# Side-chain swaps in a nanobody against a PIG-L family deacetylase

How can a binder cover exposed tryptophan rings while also satisfying the acidic side chains and backbone groups around them? This site on a PIG-L family deacetylase from Nocardiaceae poses that problem: nonpolar surface gains from burial, but polar groups need new partners when they lose their water.

Target sequence: MIDLDDEGTPAHLWTAWGAEHRALEIESCQRLVVVAPHPDDEILGAGGLIALARSNDIPVTVVIVTDGEGAYPGSASYTPRALASLRIEESRRAARVVGAQAPTRLGFPDGAVGSREDELTSALRGVLFRETGPDVWCATTWRNDGHPDHEAVGRATAAACTSSGATLLEFPVWMFQWAHPDDSVVPSDRARTLALPAKIVRTKLAAIDEYSSQTIAASTHPADRPILPPHVLERFAGRSETFFV

Starting nanobody: EVQLVESGGGLVQPGGSLRLSCAASGFTFSSMDLIHWVRRAPGKGEELVARILPKYGSTYYADSVKGRFTISADISKNTAYLQMNSLRVEDTAVYYCARSQIIFEGHGMSFTPTHWGQGTLVTVSS

Structure prediction before any mutation:
Amino acid sequence: MIDLDDEGTPAHLWTAWGAEHRALEIESCQRLVVVAPHPDDEILGAGGLIALARSNDIPVTVVIVTDGEGAYPGSASYTPRALASLRIEESRRAARVVGAQAPTRLGFPDGAVGSREDELTSALRGVLFRETGPDVWCATTWRNDGHPDHEAVGRATAAACTSSGATLLEFPVWMFQWAHPDDSVVPSDRARTLALPAKIVRTKLAAIDEYSSQTIAASTHPADRPILPPHVLERFAGRSETFFV
Amino acid sequence: EVQLVESGGGLVQPGGSLRLSCAASGFTFSSMDLIHWVRRAPGKGEELVARILPKYGSTYYADSVKGRFTISADISKNTAYLQMNSLRVEDTAVYYCARSQIIFEGHGMSFTPTHWGQGTLVTVSS
């Protein structure tokens, strides 16, 4: 009956919101671990942080929990196996762009991370085994981000950080689409803004471009519409990143 | 079977108030489902009025109704509401309740409604 083209919460509301927060200061970080549910989440939420850390010679480990193989069910262009291989290679190129080593992949099933959350927590405790104390930063997706894999990875990473004493940073991804800055669920009092120099912004954008399977339609088939169309990407292309601490 | 049943429409004078209800069945408000109120004025296209994500209490309003309309949900009754205050003649429309399931796999996040009620007429006239 009605064809409603709703693109979610306008990006400019989040820009204004982000300007109100205390700065995230990287100087206390001696090592950064980034835990991403799917290949691209680490760049969307924390690509600037990674690039900035590397420009300051801070070691960065990127851990990607799934291979993202379930992104295009019914695709005319991708099988899950082919997509996994493609997204693994995209993640390696994106890591090189931001100056990080090749990501560690954990191989959990895309779309079903929550069913193996305890196993994931144990794996992440292993990753953080020698990464102890608050000068180790661990960034991951926000525990209320909406996507079930993002929430499960957030919970598992939080538990692992409690064990190691690492400082947890939670970055939103899908929150920017469905939430409003005034919503009580949005933890604005915990928000910190990382300002990104112009060169770091360009580096982040170049890394996003390596994820062409997520930003460019593989065909005109409806099942091949990109996960990250321009209006979604707009929320990650600015001069800052947000972390809840 | 998913169903949405609107009620509460009617005739009201400018400056008056009206409360619309949308009773849902076939799914629960504890999931990642959006409930929309959409209106269609005579001779005009569809306009999003407000939406709510009941799980997290997240709301959004069109600029034309902000400050005058309030969307809410009662998860225990599986019912969404639109409280319309300070009504104006230009608010005259058929009001529809609609549901979107937010799907993160496949086609990314979509807010496009997949289920619609039959609509309820609101007439604001002196």

Residues are numbered sequentially along each chain, not by an antibody scheme. All structures and effects here come from calculation, not from experiment. Each mutant is compared with the current lead, initially the starting nanobody.

## S58I

Problem: Ser58 in the binder's CDR2 rests against target Trp178 and hydrogen-bonds to its backbone and to target Asp183. What does isoleucine do here?

Solution: Computed binding goes down sharply, and no reliable pose emerges. Isoleucine lacks the hydroxyl, and its branched side chain probably crowds a polar spot.

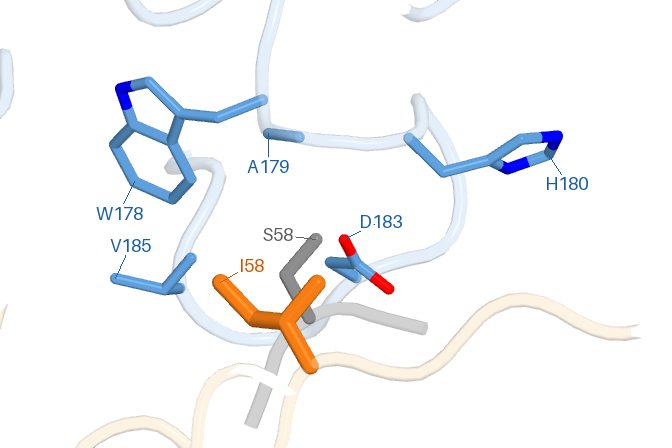
S58I, with the old side chain gray, the new one orange and target residues, including Trp178, His180 and Asp183, blue. Throughout, dashed lines are the polar contacts of just the one model drawn; the text goes by what most predictions agree on, which may be fewer bonds.

## F111P

Problem: Phe111 in the binder's CDR3 lies against target Asp6, Gln177 and Trp178. How does proline fare?

Solution: The calculation strongly disfavors it and cannot place the binder with confidence. Proline removes the aromatic surface and restricts the backbone, and either could be responsible.

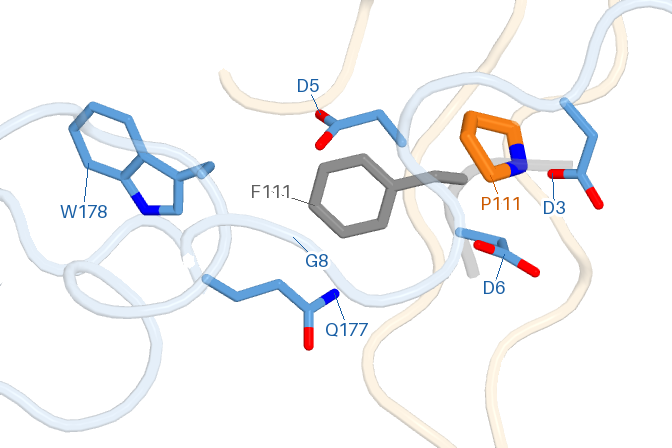
F111P, with target Asp6, Gly8, Gln177 and Trp178.

## S58N

Problem: Binder Ser58 hydrogen-bonds to target Asp183 and the Trp178 backbone. What happens with asparagine, which is also polar?

Solution: Computed binding goes far down, leaving no trustworthy pose. Polarity alone seems insufficient, perhaps because the larger amide cannot match serine's short reach.

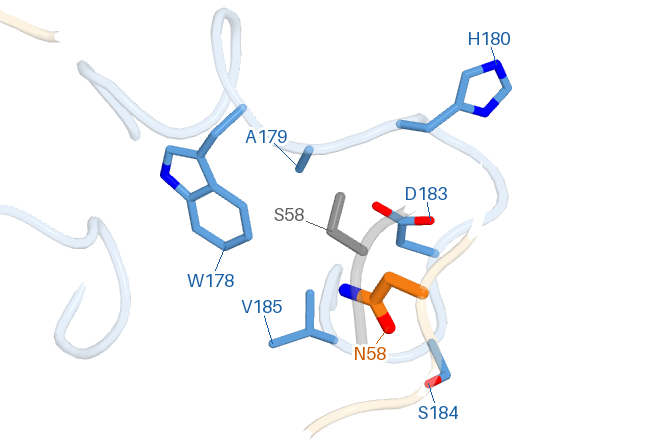
S58N, with target Trp178, Asp183, Ser184 and Val185.

## H107D

Problem: His107 in CDR3 touches target Ala223. What follows from a swap to aspartate?

Solution: The mutant is disfavored by the calculation. Asp107 meets target His38 and Ala71, forms a salt bridge with Arg87 and bonds through its backbone to Trp174, but sits near the target's negative Asp110. Elsewhere, binder Leu53 leaves target Trp178, and binder Tyr56 loses its bond to target Glu151. Repulsion and these losses may outweigh the gains.

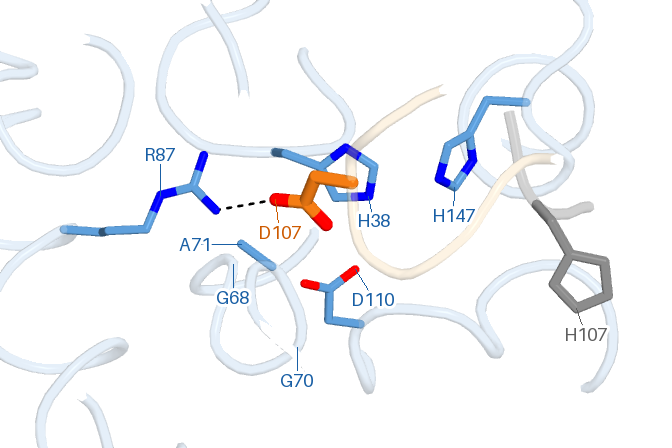
H107D, with the old binder laid onto the new pose near target His38, Ala71, Arg87 and Asp110.

## F104Q

Problem: Phe104 in CDR3 covers target Gly146, His147, Pro148 and Trp174. How does glutamine compare?

Solution: Computed binding stays about level, and the swap is not kept. Gln104 has no lasting contact, but binder Met32, Ile103 and His107 now reach target Trp178, His147 and Ala71, respectively, which may compensate.

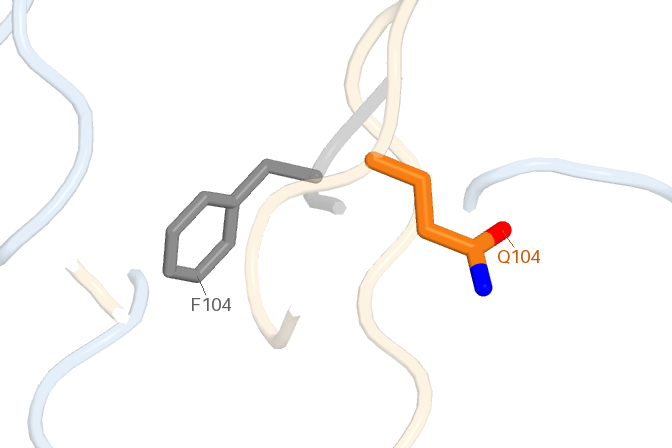
F104Q, with the old binder laid onto the new pose and no target residue close enough to draw.

## L53M

Problem: Leu53 in CDR2 leans on target Trp178. What is the effect of methionine?

Solution: Computed binding goes down. Met53 still touches that tryptophan, so the contacts do not explain the drop. A more flexible side chain may cost more to hold still.

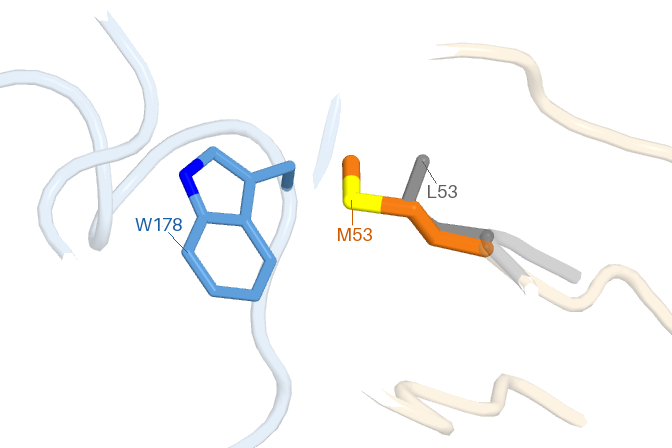
L53M beside target Trp178.

## Y56W

Problem: Tyr56 in CDR2 nestles against target Asn144, Trp178 and Val185 and hydrogen-bonds to Glu151. How does tryptophan fare?

Solution: The calculation disfavors it. Trp56 keeps only target Val185, and binder Ser58 loses its packing against target Trp178, although new contacts form at target Asp6. The larger ring probably cannot reproduce tyrosine's fit, and it lacks the hydroxyl.

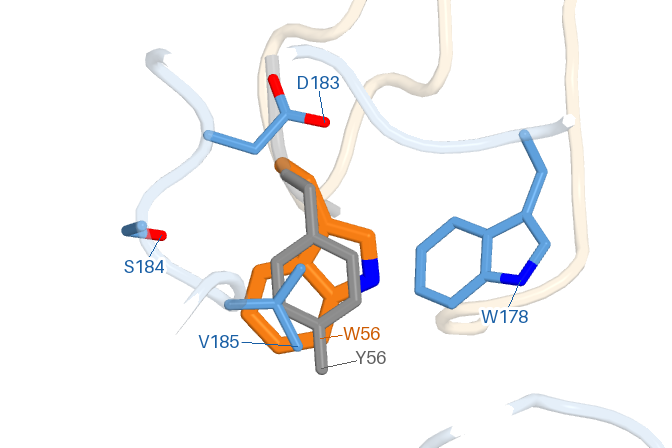
Y56W, with the old binder laid onto the new pose near target Trp178, Asp183 and Val185.

## G57D

Problem: Gly57 in CDR2 only grazes target Asp183. What does aspartate do there?

Solution: Computed binding goes up, and this mutant becomes the current lead. Asp57 makes just as little contact, so no direct interaction accounts for the gain. Replacing glycine might steady the loop between binder Tyr56 and Ser58.

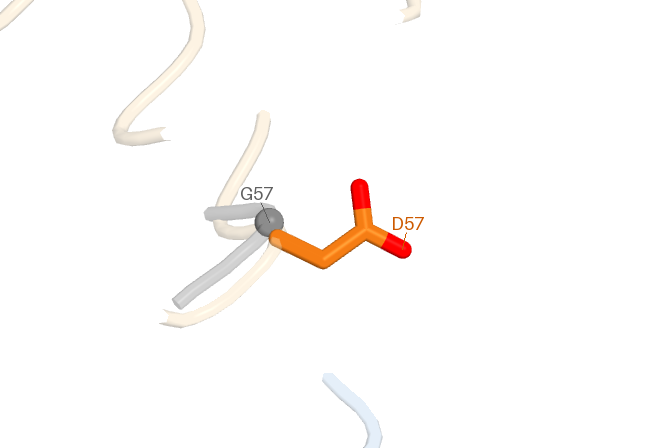
G57D, with no target residue close enough to draw.

## H107G

Problem: In the current lead, binder His107 touches target His38, Trp174 and Ile227, hydrogen-bonding to His38 and, through its backbone, to Trp174. What happens with glycine?

Solution: The swap is favored by the calculation and joins G57D in the current lead. Gly107 makes a backbone-to-backbone hydrogen bond with target Arg225, and binder Met32 reaches target Trp178. Glycine may permit a loop shape that histidine and aspartate resist.

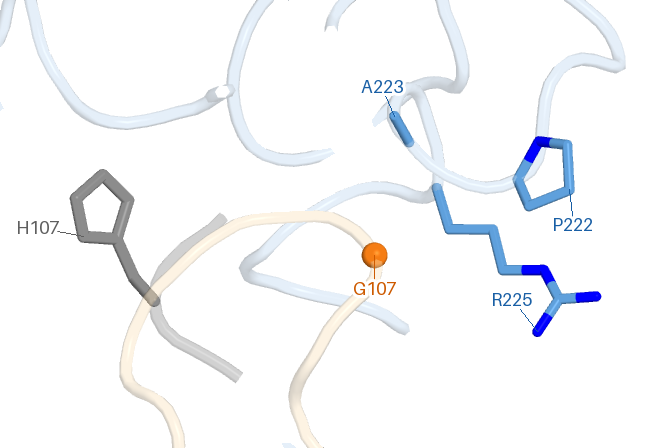
H107G, with the old binder laid onto the new pose near target Pro222, Ala223 and Arg225.

## G106Y

Problem: Gly106 in CDR3 shares a backbone hydrogen bond with target Ala71. How does tyrosine compare?

Solution: Computed binding goes down. Tyr106 lies against target Pro73 and Ala223 and bonds to the Pro73 backbone, while binder Gly108 bonds to the backbone of target Ile227. The Ala71 bond is gone, suggesting that the ring displaces the loop from a better position.

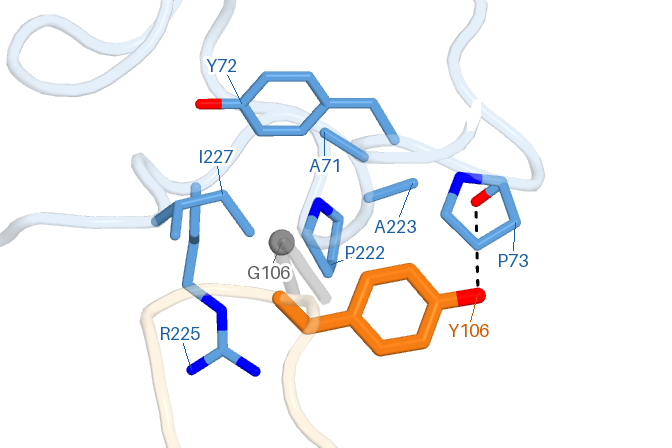
G106Y, with target Ala71, Pro73, Ala223 and Ile227.

## S58R

Problem: Binder Ser58 still bonds to the target's Trp178 backbone and acidic Asp183. What does a positively charged arginine do?

Solution: It is heavily disfavored by the calculation, with no dependable pose. Nonpolar, polar and charged replacements all fare badly, so their shared extra bulk is the likely cause.

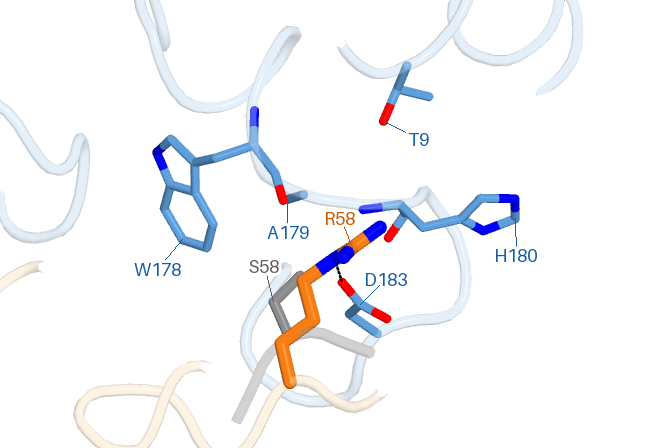
S58R, with target Thr9, Trp178, His180 and Asp183.

## Y56S

Problem: Binder Tyr56 contacts target Asn144, Trp178 and Val185 and bonds to Glu151. What follows from serine, a hydroxyl without the ring?

Solution: Computed binding goes down steeply. Ser56 holds no stable contact. Despite some gains elsewhere, binder Lys55 loses its salt bridge to target Glu151, and binder Ser58 its bond to the target Trp178 backbone. Taken with Y56W, this suggests that tyrosine's ring both fills the space and positions its hydroxyl.

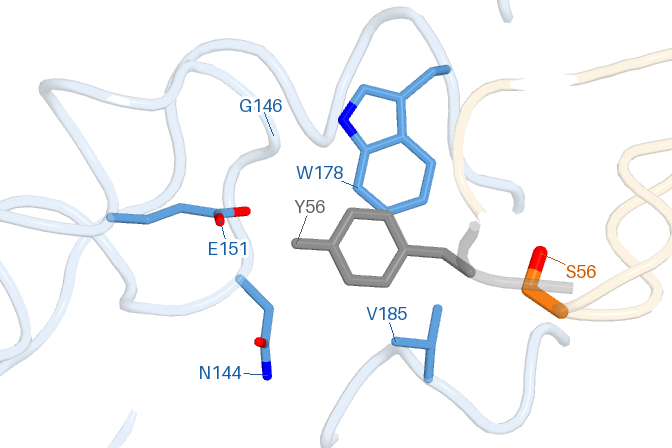
Y56S, with target Asn144, Glu151, Trp178 and Val185.

## E105R

Problem: Glu105 in CDR3 rests on target Pro73. What is the effect of reversing its charge with arginine?

Solution: Computed binding is essentially unchanged, and the current lead keeps glutamate. Arg105 rests on the same proline, a contact that seems indifferent to charge.

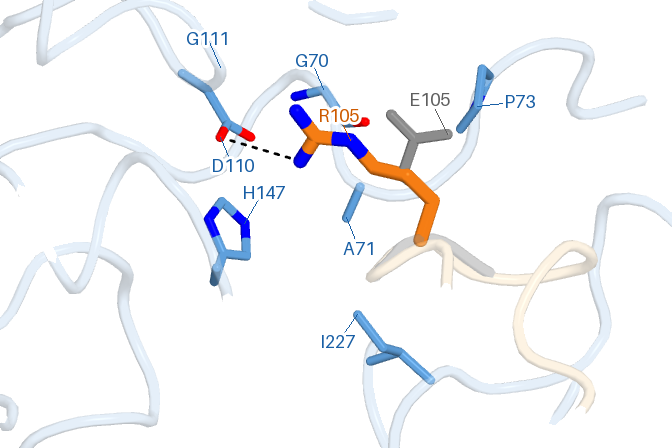
E105R, with target Ala71, Pro73, Asp110 and His147.

## S100Q

Problem: Ser100 in CDR3 has no consistent contact with the target. How does glutamine fare?

Solution: The calculation favors it, and S100Q is carried into the current lead. Gln100 lies against target Leu4 and hydrogen-bonds to its backbone. The pose shifts: binder His36 and Glu46 gain contacts with target Leu4 and Met1, respectively, binder Arg51 trades its salt bridge with target Asp6 for a hydrogen bond to His180, and binder Met32 loses its contacts. The longer side chain probably helps secure the target's N-terminal segment, though the shift may contribute too.

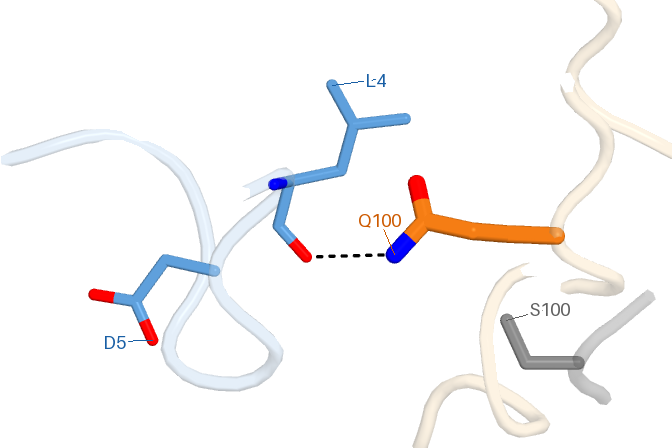
S100Q beside target Leu4 and Asp5.

## G106I

Problem: The backbone of binder Gly106 now hydrogen-bonds to target His147. What happens with isoleucine?

Solution: Computed binding goes down. Ile106 touches target Gly70, Asp110 and Gly111, but the His147 bond disappears, as does the bond from binder Arg51 to target His180. As with tyrosine, added packing apparently cannot replace glycine's close backbone approach.

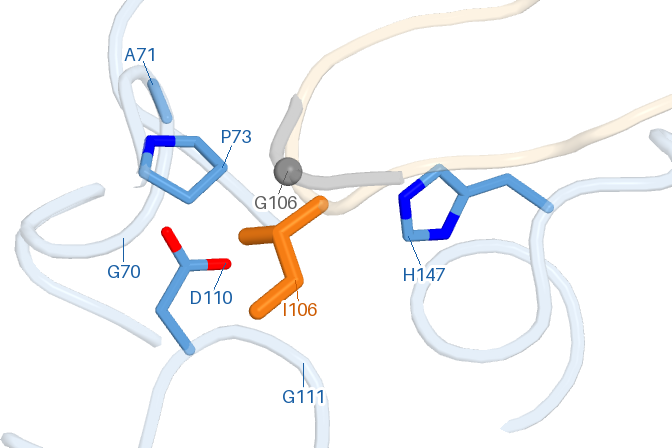
G106I, with target Gly70, Asp110, Gly111 and His147.

## M109A

Problem: Met109 in CDR3 spans target Trp174, Gln177 and Trp178. How does alanine compare?

Solution: This mutant is disfavored by the calculation. Ala109 keeps target Trp174 and bonds through its backbone to Gln177 but no longer reaches Trp178, and binder Arg51 loses hold of target His180. A methyl group is probably too small to cover both tryptophans.

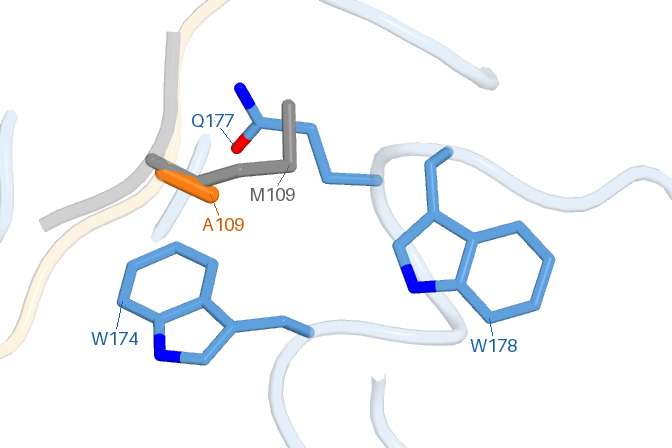
M109A, with target Trp174, Gln177 and Trp178.

## The design with G57D, H107G and S100Q

The best design of the series carries these three swaps, and its computed binding is far above that of the start, with a confidently predicted interface.

Final nanobody: EVQLVESGGGLVQPGGSLRLSCAASGFTFSSMDLIHWVRRAPGKGEELVARILPKYDSTYYADSVKGRFTISADISKNTAYLQMNSLRVEDTAVYYCARQQIIFEGGGMSFTPTHWGQGTLVTVSS

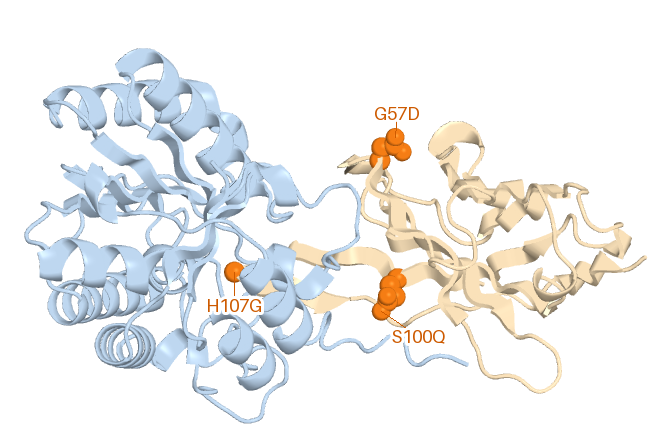
The whole final complex, with the target pale blue, the binder pale orange and the side chains that differ from the start as orange spheres.

## What this target wants from a binder

The predictions favor a binder that surrounds target Trp178 with well-fitted nonpolar surface: leucine at binder position 53, tyrosine at 56, a long side chain such as methionine at 109 and phenylalanine at 111, though the last is compared only with proline. Binder Tyr56 also bonds to target Glu151, alongside a salt bridge from binder Lys55. Position 58 strongly prefers the small hydroxyl of serine, which in the final model bonds to the backbone of target Val185.

Around this core, the calculation favors aspartate at binder position 57, glycines at 106 and 107, and a glutamine at 100 that reaches target Leu4. Binder positions 104 and 105 appear more tolerant, each accepting the one swap tried.

The predictions argue against extra bulk at binder positions 58 and 106, shorter side chains at 56 and 109, proline at 111 and an acid at 107 near target Asp110. Even the conservative swaps L53M and Y56W lower computed binding, so shape seems to matter as much as chemical class around target Trp178.